User: The target is ferredoxin.

Target sequence: MKVTLIPERCIACGLCQTYSDLFDYHDNGIVKFYQDDQLLAKEVESQPEILEAIKNCPTRALLKD

Starting antibody Fv, with heavy (HC) and light (LC) chains each numbered sequentially: VH: EVKLQESGPGLVAPSQSLSITCTVSGFSLTKYGVNWVRQPPGKGLEWLGMIRLRGTTLYNSALKSRLSISKDNSKSQVFLKMNSLQTDDTARYYCARDGSRDQPGAMDYWGQGTSVTVSS VL: DIELTQSPASLAVSLGQRATISCRASKSIEDNGIKLLFWYQQKPGQPPKLLIYLASNRASGVPDRFWGSGSGTDFTLNIHPVEEEDAATYYCQHRWGRPGTFGAGTKLEIK

Computed backbone of the complex, before any changes:
Amino acid sequence: MKVTLIPERCIACGLCQTYSDLFDYHDNGIVKFYQDDQLLAKEVESQPEILEAIKNCPTRALLKD
Amino acid sequence: EVKLQESGPGLVAPSQSLSITCTVSGFSLTKYGVNWVRQPPGKGLEWLGMIRLRGTTLYNSALKSRLSISKDNSKSQVFLKMNSLQTDDTARYYCARDGSRDQPGAMDYWGQGTSVTVSS
Amino acid sequence: DIELTQSPASLAVSLGQRATISCRASKSIEDNGIKLLFWYQQKPGQPPKLLIYLASNRASGVPDRFWGSGSGTDFTLNIHPVEEEDAATYYCQHRWGRPGTFGAGTKLEIK
């Protein structure tokens, strides 16, 4: 599945990393992918914890297709 | 068996720096973030900041210029440094684990706190 | 920054009755059905203890007589029936933007 980040929607709450190691943060708290500061979409194996992070993002800053 | 334990100087002179160590056991600092919270005597709780599992920090905006949080994952220790102390920084200082997937977003385990008095 | 206003500042409740504690946020702390509000209990001489996460979910080991509710800007913690061991100060906390801001606390006494 393809995961897409929308940084402008992110409120820096930090919940998504609680669910999945796929996610990390810039110094301002805005979401990024782990070990990649610039990538906004990533093809990943579908995992329950990634789906939970997307579902529980308060501002829908994480999308899947 | 999750435990957090704060260790600090007790008494600090005004204008000096505070250093407090949070030693954790029963979980890895590579898997959980840690928050710092203080409580002045007889008053409420004030969040100071946190360090996330991969080392990114966040701070209370009112205190950001005076705070530094760091950690040593191999020693299971988190460090709080606060500069330019004044008497109104007198408080009990706590570290608290940033919660698991079971209780997301919460501070689920707390240390006992360490008392810090800022006085001449 | 979002402020949390707790009310009342203190209350006395008879054993076995209901205590209701309010936490009001200056701006909404809810979107997508996710309510970024948390409740903590602090007994004298002890650190805070997590009671409720994400507005309405009881933390592990918390009895059913505690429950949280609310949405948007208005949230409550209910305790029914009140037991002697519930004498404590209760704090709400939000995580909109940061994990950090606490309400001023509500002191519950058993009468």
């Amino acid at each position: 599945m393809k995961v897409t980040l929308i940084p402008e929607r992110c409120i820096a709450c930090g919940l998504c990393q609680t669910y999945s190691d796929l996610f990390d943060y810039h110094d301002n708290g805005i979401v990024k992918f782990y070990q990649d500061d610039q990538l906004l979409a990533k093809e990943v194996e579908s995992q329950p914890e990634i789906l939970e992070a997307i579902k529980n993002c308060p501002t829908r800053a994480l999308l899947k297709d | 068996e999750v435990k957090l334990q704060e260790s600090g100087p007790g008494l600090v002179a005004p204008s000096q720096s505070l250093s407090i160590t949070c030693t954790v056991s029963g979980f890895s600092l590579t898997k959980y973030g840690v928050n710092w919270v203080r409580q002045p005597p007889g008053k409420g709780l004030e969040w100071l900041g946190m360090i996330r599992l991969r080392g990114t920090t966040l701070y209370n905006s009112a205190l950001k210029s005076r705070l530094s949080i760091s950690k040593d994952n191999s020693k299971s220790q988190v460090f709080l440094k606060m500069n330019s102390l004044q008497t109104d920084d007198t408080a009990r200082y706590y570290c608290a684990r940033d919660g698991s997937r079971d209780q997301p977003g919460a501070m689920d385990y707390w240390g006992q706190g360490t008392s810090v008095t800022v006085s001449s | 920054d979002i402020e949390l206003t707790q009310s009342p500042a203190s209350l006395a409740v008879s054993l076995g009755q209901r205590a209701t504690i309010s936490c009001r946020a200056s701006k909404s702390i809810e979107d997508n059905g996710i309510k970024l509000l948390f409740w903590y209990q602090q007994k004298p001489g002890q650190p805070p203890k997590l009671l409720i996460y994400l507005a309405s979910n009881r933390a592990s080991g918390v009895p059913d007589r505690f429950w949280g509710s609310g949405s948007g800007t208005d949230f409550t913690l209910n305790i029914h029936p009140v037991e002697e061991e519930d004498a404590a100060t209760y704090y709400c906390q939000h995580r909109w933007g940061r994990p950090g801001t606490f309400g001023a606390g509500t002191k519950l006494e058993i009468k």

Structures and binding outcomes here are all predictions from modeling, not measurements.

The first trial is LC R98A, replacing a CDR-L3 arginine that only grazes target A12. What happens?

Model: The substitution is predicted to destabilize the complex, and the variant cannot be placed reliably on the target. So faint a contact does not explain this, though the arginine may support its loop. The starting design remains the current lead.

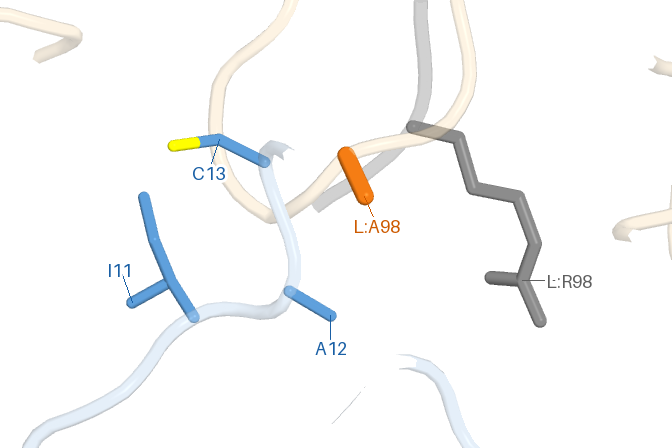
LC R98A overlaid on the earlier pose near target I11, A12 and C13, with the old side chain gray, the new one orange and target residues blue. Dashes in these pictures mark polar contacts in a single prediction; only those that persist from model to model count as bonds in the text.

User: LC D31, in CDR-L1, sits at the fringe of target P58, T59 and R60. How does D31L fare?

Model: It is predicted to diminish binding, so D31 stays. Leucine does rest against target T59, but a bulky hydrophobic group may suit this partly polar edge poorly.

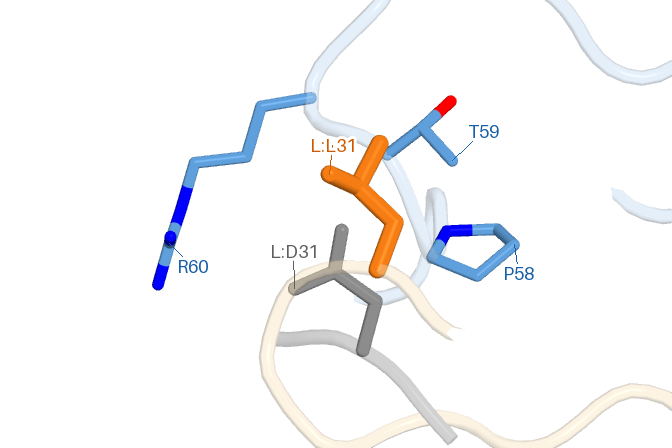
LC D31L beside target P58, T59 and R60.

User: What about HC G99S in CDR-H3, where the glycine just brushes target T18?

Model: Predicted binding falls sharply, and the substitution is dropped. No dependable binding arrangement emerges. Glycine allows tight turns and close packing, so even a small side chain may disturb the loop.

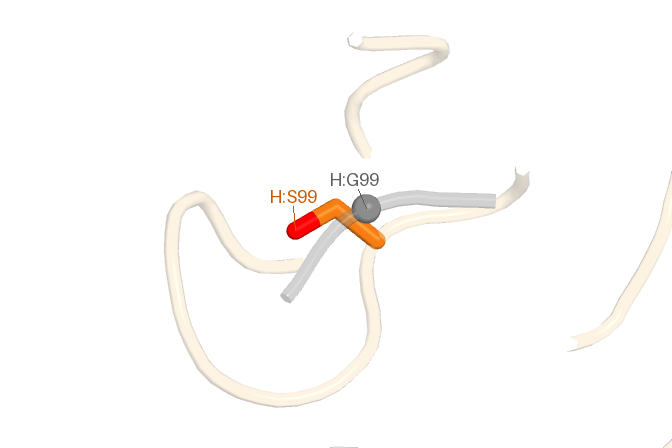
HC G99S overlaid on the earlier pose, with no target residue near enough to draw.

User: HC L53 in CDR-H2 lies against target Q17. What does L53K do?

Model: This is predicted to stabilize the complex, and it becomes the current lead. Lysine keeps the contact with target Q17, hydrogen-bonds to its backbone and forms a salt bridge with target D21. Its hydrocarbon stem probably does leucine's job while its charged tip reaches polar partners.

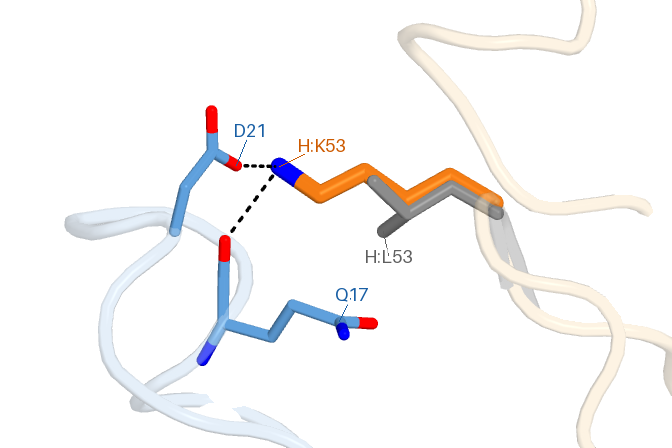
HC L53K with target Q17 and D21.

User: Next come HC G99A, HC S100K and LC N32Q together. Both HC residues skim target T18. LC N32 hydrogen-bonds to target R60 and the backbone of K55 and C57, and touches P58 and R60.

Model: Together they are predicted to diminish binding, and none is kept. Glutamine holds on to target R60 but loses the other contacts. The new HC residues remain peripheral, while HC R101 trades packing against target T18 for a backbone hydrogen bond to it. A longer amide or the lost glycine could be responsible, but the effects cannot be separated.

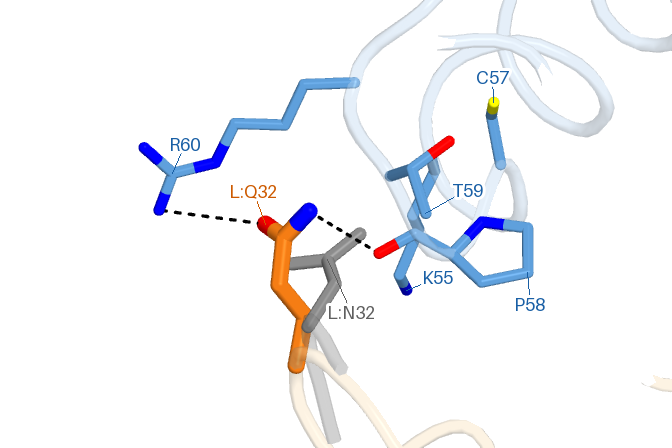
LC N32Q with target K55, C57, P58, T59 and R60.

User: In the current lead, HC R101 of CDR-H3 leans on target T18 and Y19 and forms a salt bridge with target E52. How about R101K?

Model: Predicted binding is essentially unchanged, and the current lead stands. Lysine retains only the contact with target Y19, which suggests that the salt bridge contributes little.

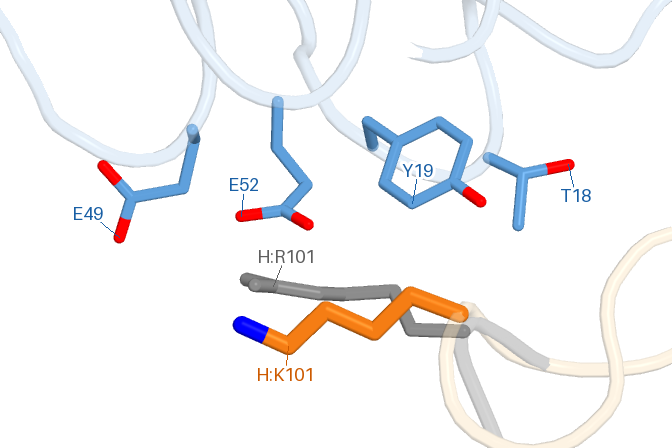
HC R101K with target T18, Y19, E49 and E52.

User: HC G105, also in CDR-H3, makes marginal contact with target L15. What follows from G105P?

Model: The complex is predicted to be strongly destabilized, so glycine stays. Proline settles against target L15, while HC R101 loses target T18 and E52. Similar losses were tolerated in the previous trial, so the likelier cause is proline restricting the loop's backbone.

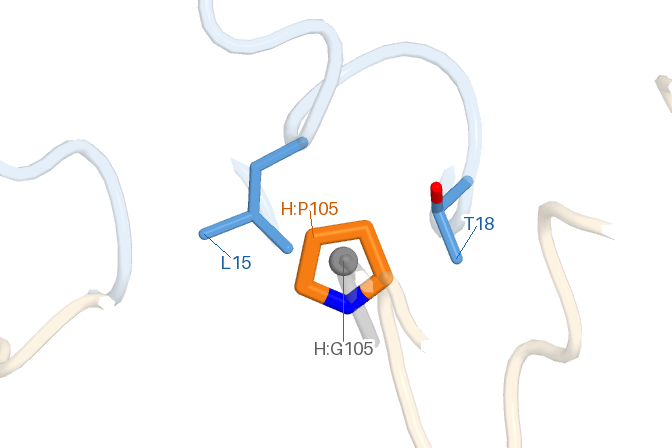
HC G105P near target L15 and T18.

User: And LC I34H, at a CDR-L1 position resting on target N56 and P58?

Model: It makes no appreciable difference to predicted stability and is not adopted. Histidine keeps those contacts and hydrogen-bonds to the backbone of target K55. Meanwhile LC N32 gives up its bonds to target K55 and C57 and its packing against P58, bonding to the P58 backbone instead. The gains and losses seem to cancel.

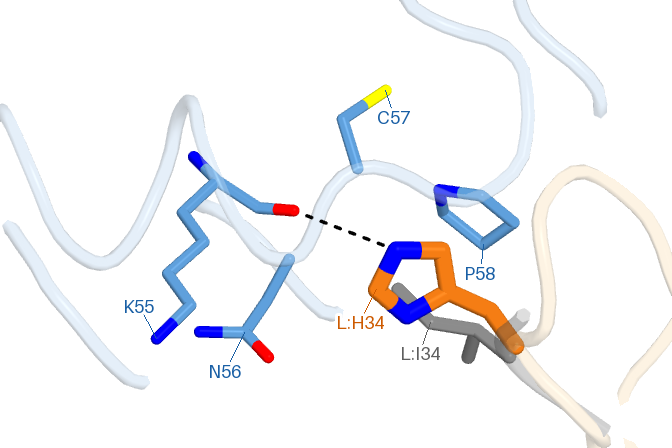
LC I34H with target K55, N56, C57 and P58.

User: HC R54 in CDR-H2 touches target D21, D24 and Y34, with a salt bridge to D21 and hydrogen bonds to the D21 and F23 backbone. What does R54Y give?

Model: Tyrosine is predicted to boost binding and joins the current lead. It lies against target Q17, D24 and Y34 and keeps the D21 backbone bond, though the salt bridge and F23 bond disappear. A broad ring with a polar tip may fit here better than a flexible arginine, especially as HC K53 already supplies a positive charge near target D21.

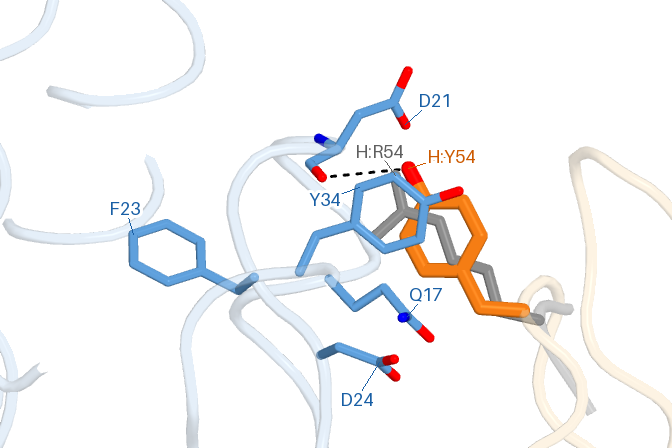
HC R54Y among target Q17, D21, F23, D24 and Y34.

User: What if LC I34H is tried on this lead, where the isoleucine still meets target N56 and P58?

Model: Again predicted binding holds about level, and I34 stays. Histidine keeps both contacts and bonds to the target K55 backbone. LC N32 exchanges its target C57 bond and P58 packing for a P58 backbone bond, and HC R101 slips off target T18. It looks like another even trade.

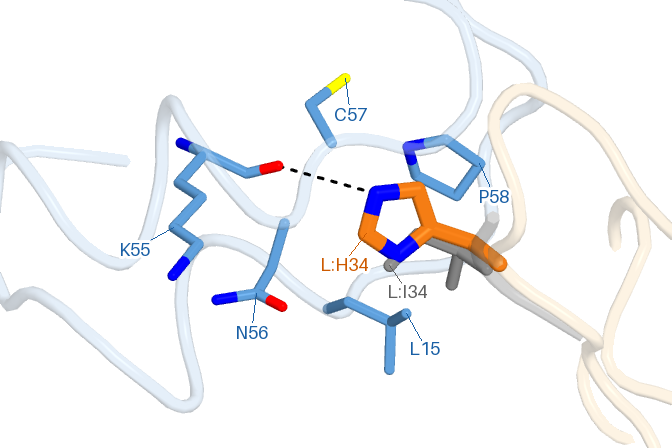
LC I34H with target L15, K55, N56, C57 and P58.

User: HC P104 in CDR-H3 sits against target Y19. How does P104E do?

Model: It is predicted to destabilize the complex and is set aside. Glutamate touches target L15, T18 and Y19 and hydrogen-bonds to Y19. LC D31 also moves against target P58, while HC R101 loses T18. The added contacts may not repay the cost of partly burying a charge and losing proline's rigidity.

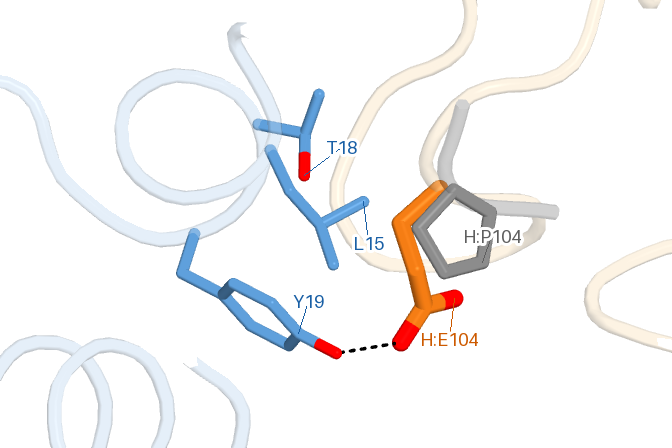
HC P104E with target L15, T18 and Y19.

User: HC Y54 contacts target Q17, D24 and Y34 and bonds to the D21 backbone. What happens with Y54D?

Model: Predicted binding drops steeply, so tyrosine is retained. The variant's position on the target is uncertain. Aspartate probably cannot fill the ring's space, and it would bring negative charge close to target D21 and D24.

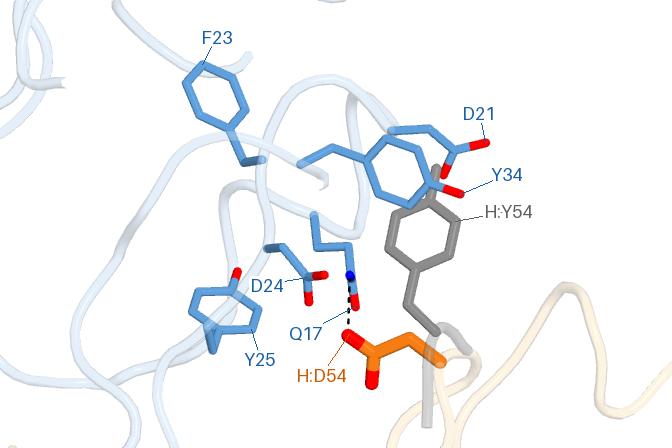
HC Y54D with target Q17, D21, F23, D24, Y25 and Y34.

User: Another trial combines HC Y54I, T56I and P104F. HC Y54 has the contacts just described, HC T56 hydrogen-bonds to the target Y25 backbone, and HC P104 meets target Y19.

Model: This set is predicted to destabilize the complex severely and is discarded. There is no trustworthy structure from which to read contacts. The isoleucines remove hydroxyl groups and phenylalanine adds bulk, all plausible costs, but no single substitution can be blamed.

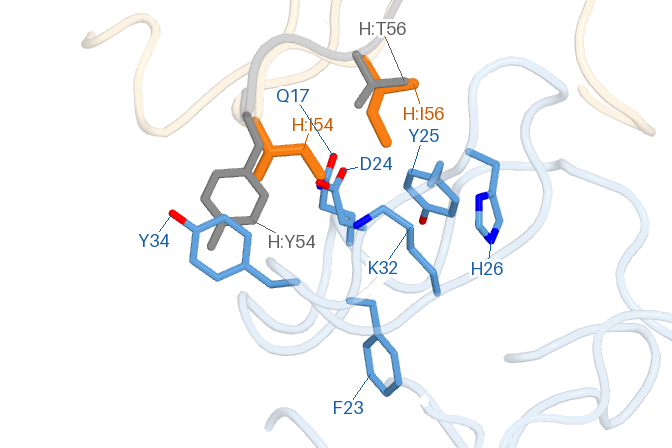
HC Y54I and T56I overlaid on the earlier pose near target Q17, F23, D24, Y25, H26, K32 and Y34.

User: Back at LC D31, still only loosely touching target P58, T59 and R60, what does D31G do?

Model: A boost in binding is predicted, making this the current lead. Glycine itself hardly reaches target P58, but neighboring LC N32 gains a backbone-to-backbone hydrogen bond with that residue. Given the leucine result, the loop probably benefits more from room and flexibility here than from side-chain contact.

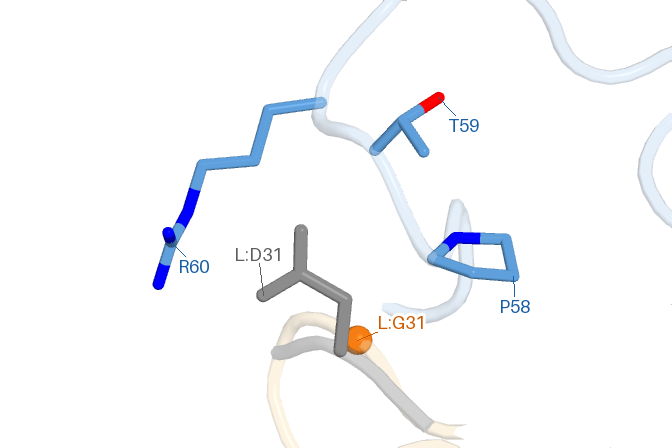
LC D31G beside target P58, T59 and R60.

User: How about HC R52Y, S100G and R101K together? HC R52 touches target Y25, HC S100 grazes target T18, and HC R101 meets target T18 and Y19, with a salt bridge to E52.

Model: The combination is predicted to stabilize the complex, and all of it carries forward. HC Y52 covers target G14 and Y25, while HC T56 gains packing against Y25 and HC L58 against target G29. HC G100 stays peripheral, and HC K101 keeps target T18 and Y19 without the salt bridge. The ring may seat CDR-H2 more snugly, and R101K alone was neutral earlier, but the credit belongs to the set.

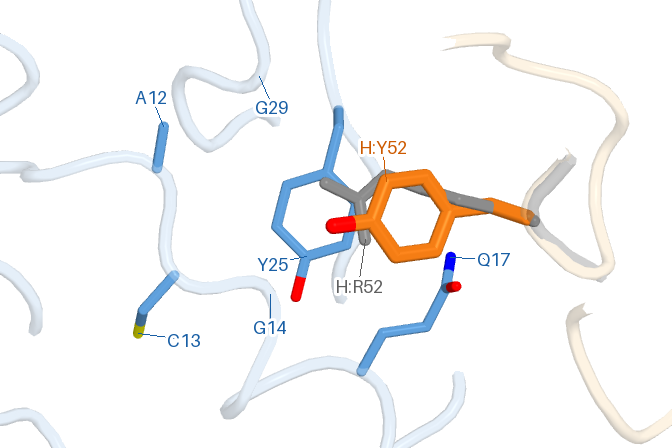
HC R52Y with target A12, C13, G14, Q17, Y25 and G29.

User: LC N32 now hydrogen-bonds to target R60 and the backbone of K55, C57 and P58, and touches P58 and R60. What about N32T?

Model: Predicted stability stays about the same, and asparagine remains. Threonine keeps only the target C57 backbone bond and contact with R60. The contacts do not explain why so little changes, though a compact polar residue may be enough.

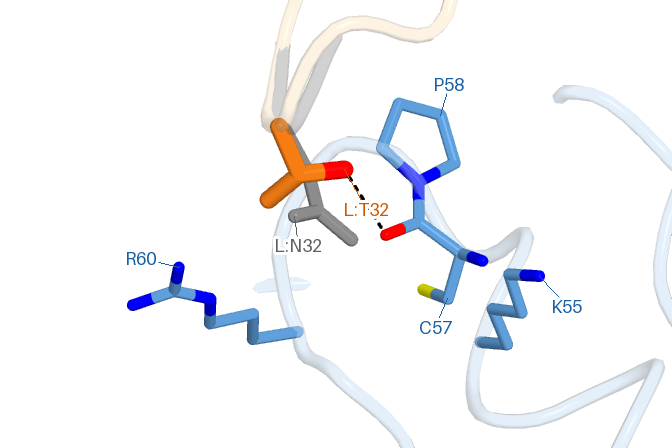
LC N32T with target K55, C57, P58 and R60.

User: Consider HC Y52D, HC G105E and LC P99V. HC Y52 covers target G14 and Y25, HC G105 skims target L15 and T18, and LC P99 brushes target A12.

Model: They are predicted to diminish binding greatly, and the current lead is unchanged. The complex cannot be modeled convincingly. Losing the ring, placing a charge near target L15 and loosening CDR-L3 could each contribute.

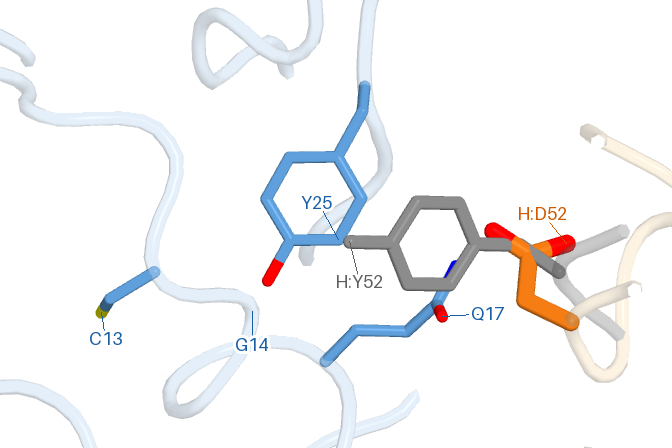
HC Y52D near target C13, G14, Q17 and Y25.

User: HC T56 in CDR-H2 rests against target Y25 and bonds to its backbone. What comes of T56W?

Model: The prediction is a much less stable complex, so threonine stays. Tryptophan contacts target D27 instead of Y25, and HC L58 loses target G29. The large ring probably cannot fit where the small hydroxyl-bearing side chain does.

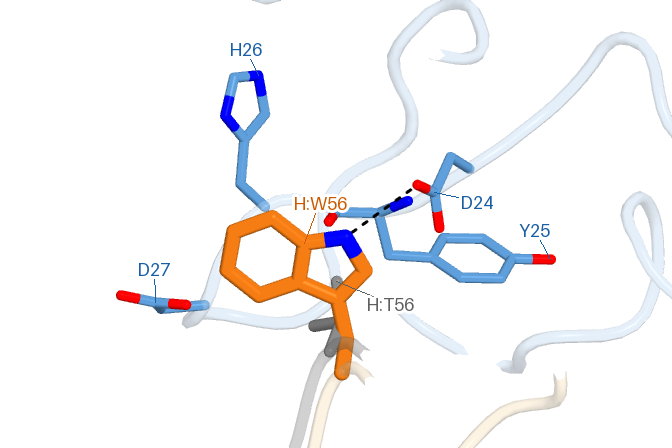
HC T56W with target D24, Y25, H26 and D27.

User: Which design is best overall, and what does this target want?

Model: The best carries HC R52Y, L53K, R54Y, S100G and R101K with LC D31G. It is predicted to bind far better than the start, with a confidently modeled interface.

Its sequence: VH: EVKLQESGPGLVAPSQSLSITCTVSGFSLTKYGVNWVRQPPGKGLEWLGMIYKYGTTLYNSALKSRLSISKDNSKSQVFLKMNSLQTDDTARYYCARDGGKDQPGAMDYWGQGTSVTVSS VL: DIELTQSPASLAVSLGQRATISCRASKSIEGNGIKLLFWYQQKPGQPPKLLIYLASNRASGVPDRFWGSGSGTDFTLNIHPVEEEDAATYYCQHRWGRPGTFGAGTKLEIK

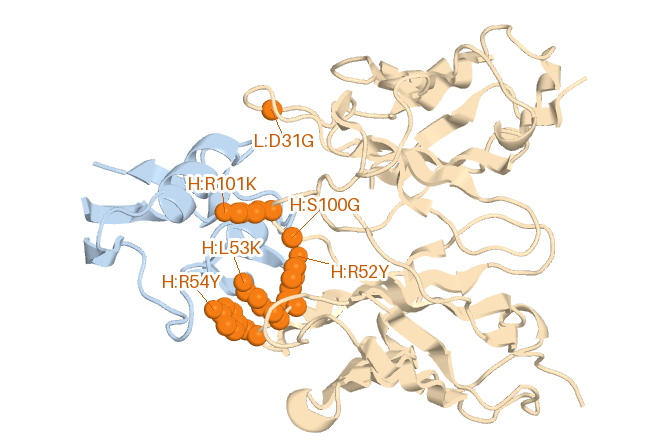
The whole final complex, with the target pale blue, the binder pale orange and side chains that differ from the start as orange spheres.

In CDR-H2, the predictions favor lysine at HC 53 to reach target Q17 and D21, tyrosine at HC 54 against target D21, D24 and Y34, and a small threonine at HC 56 bonding to the target Y25 backbone. Tyrosine at HC 52 covers target G14 and Y25, though it is supported only in combination. In CDR-H3, they favor lysine or arginine at HC 101 and proline at HC 104 over target T18 and Y19, with glycines at HC 99 and 105.

On the light chain, they favor glycine at LC 31, a compact polar residue at LC 32 facing target C57 to R60, and isoleucine or histidine at LC 34. LC L36, R95, W96 and G97 complete the interface around target I11, C13, L15, P58 and T59, but are never varied.

The predictions argue against acidic residues at HC 54 and 104, bulk at HC 56 and LC 31, removing LC R98, and replacing the glycines at HC 99 and 105. Added contacts appear to help only when the loops can accommodate them.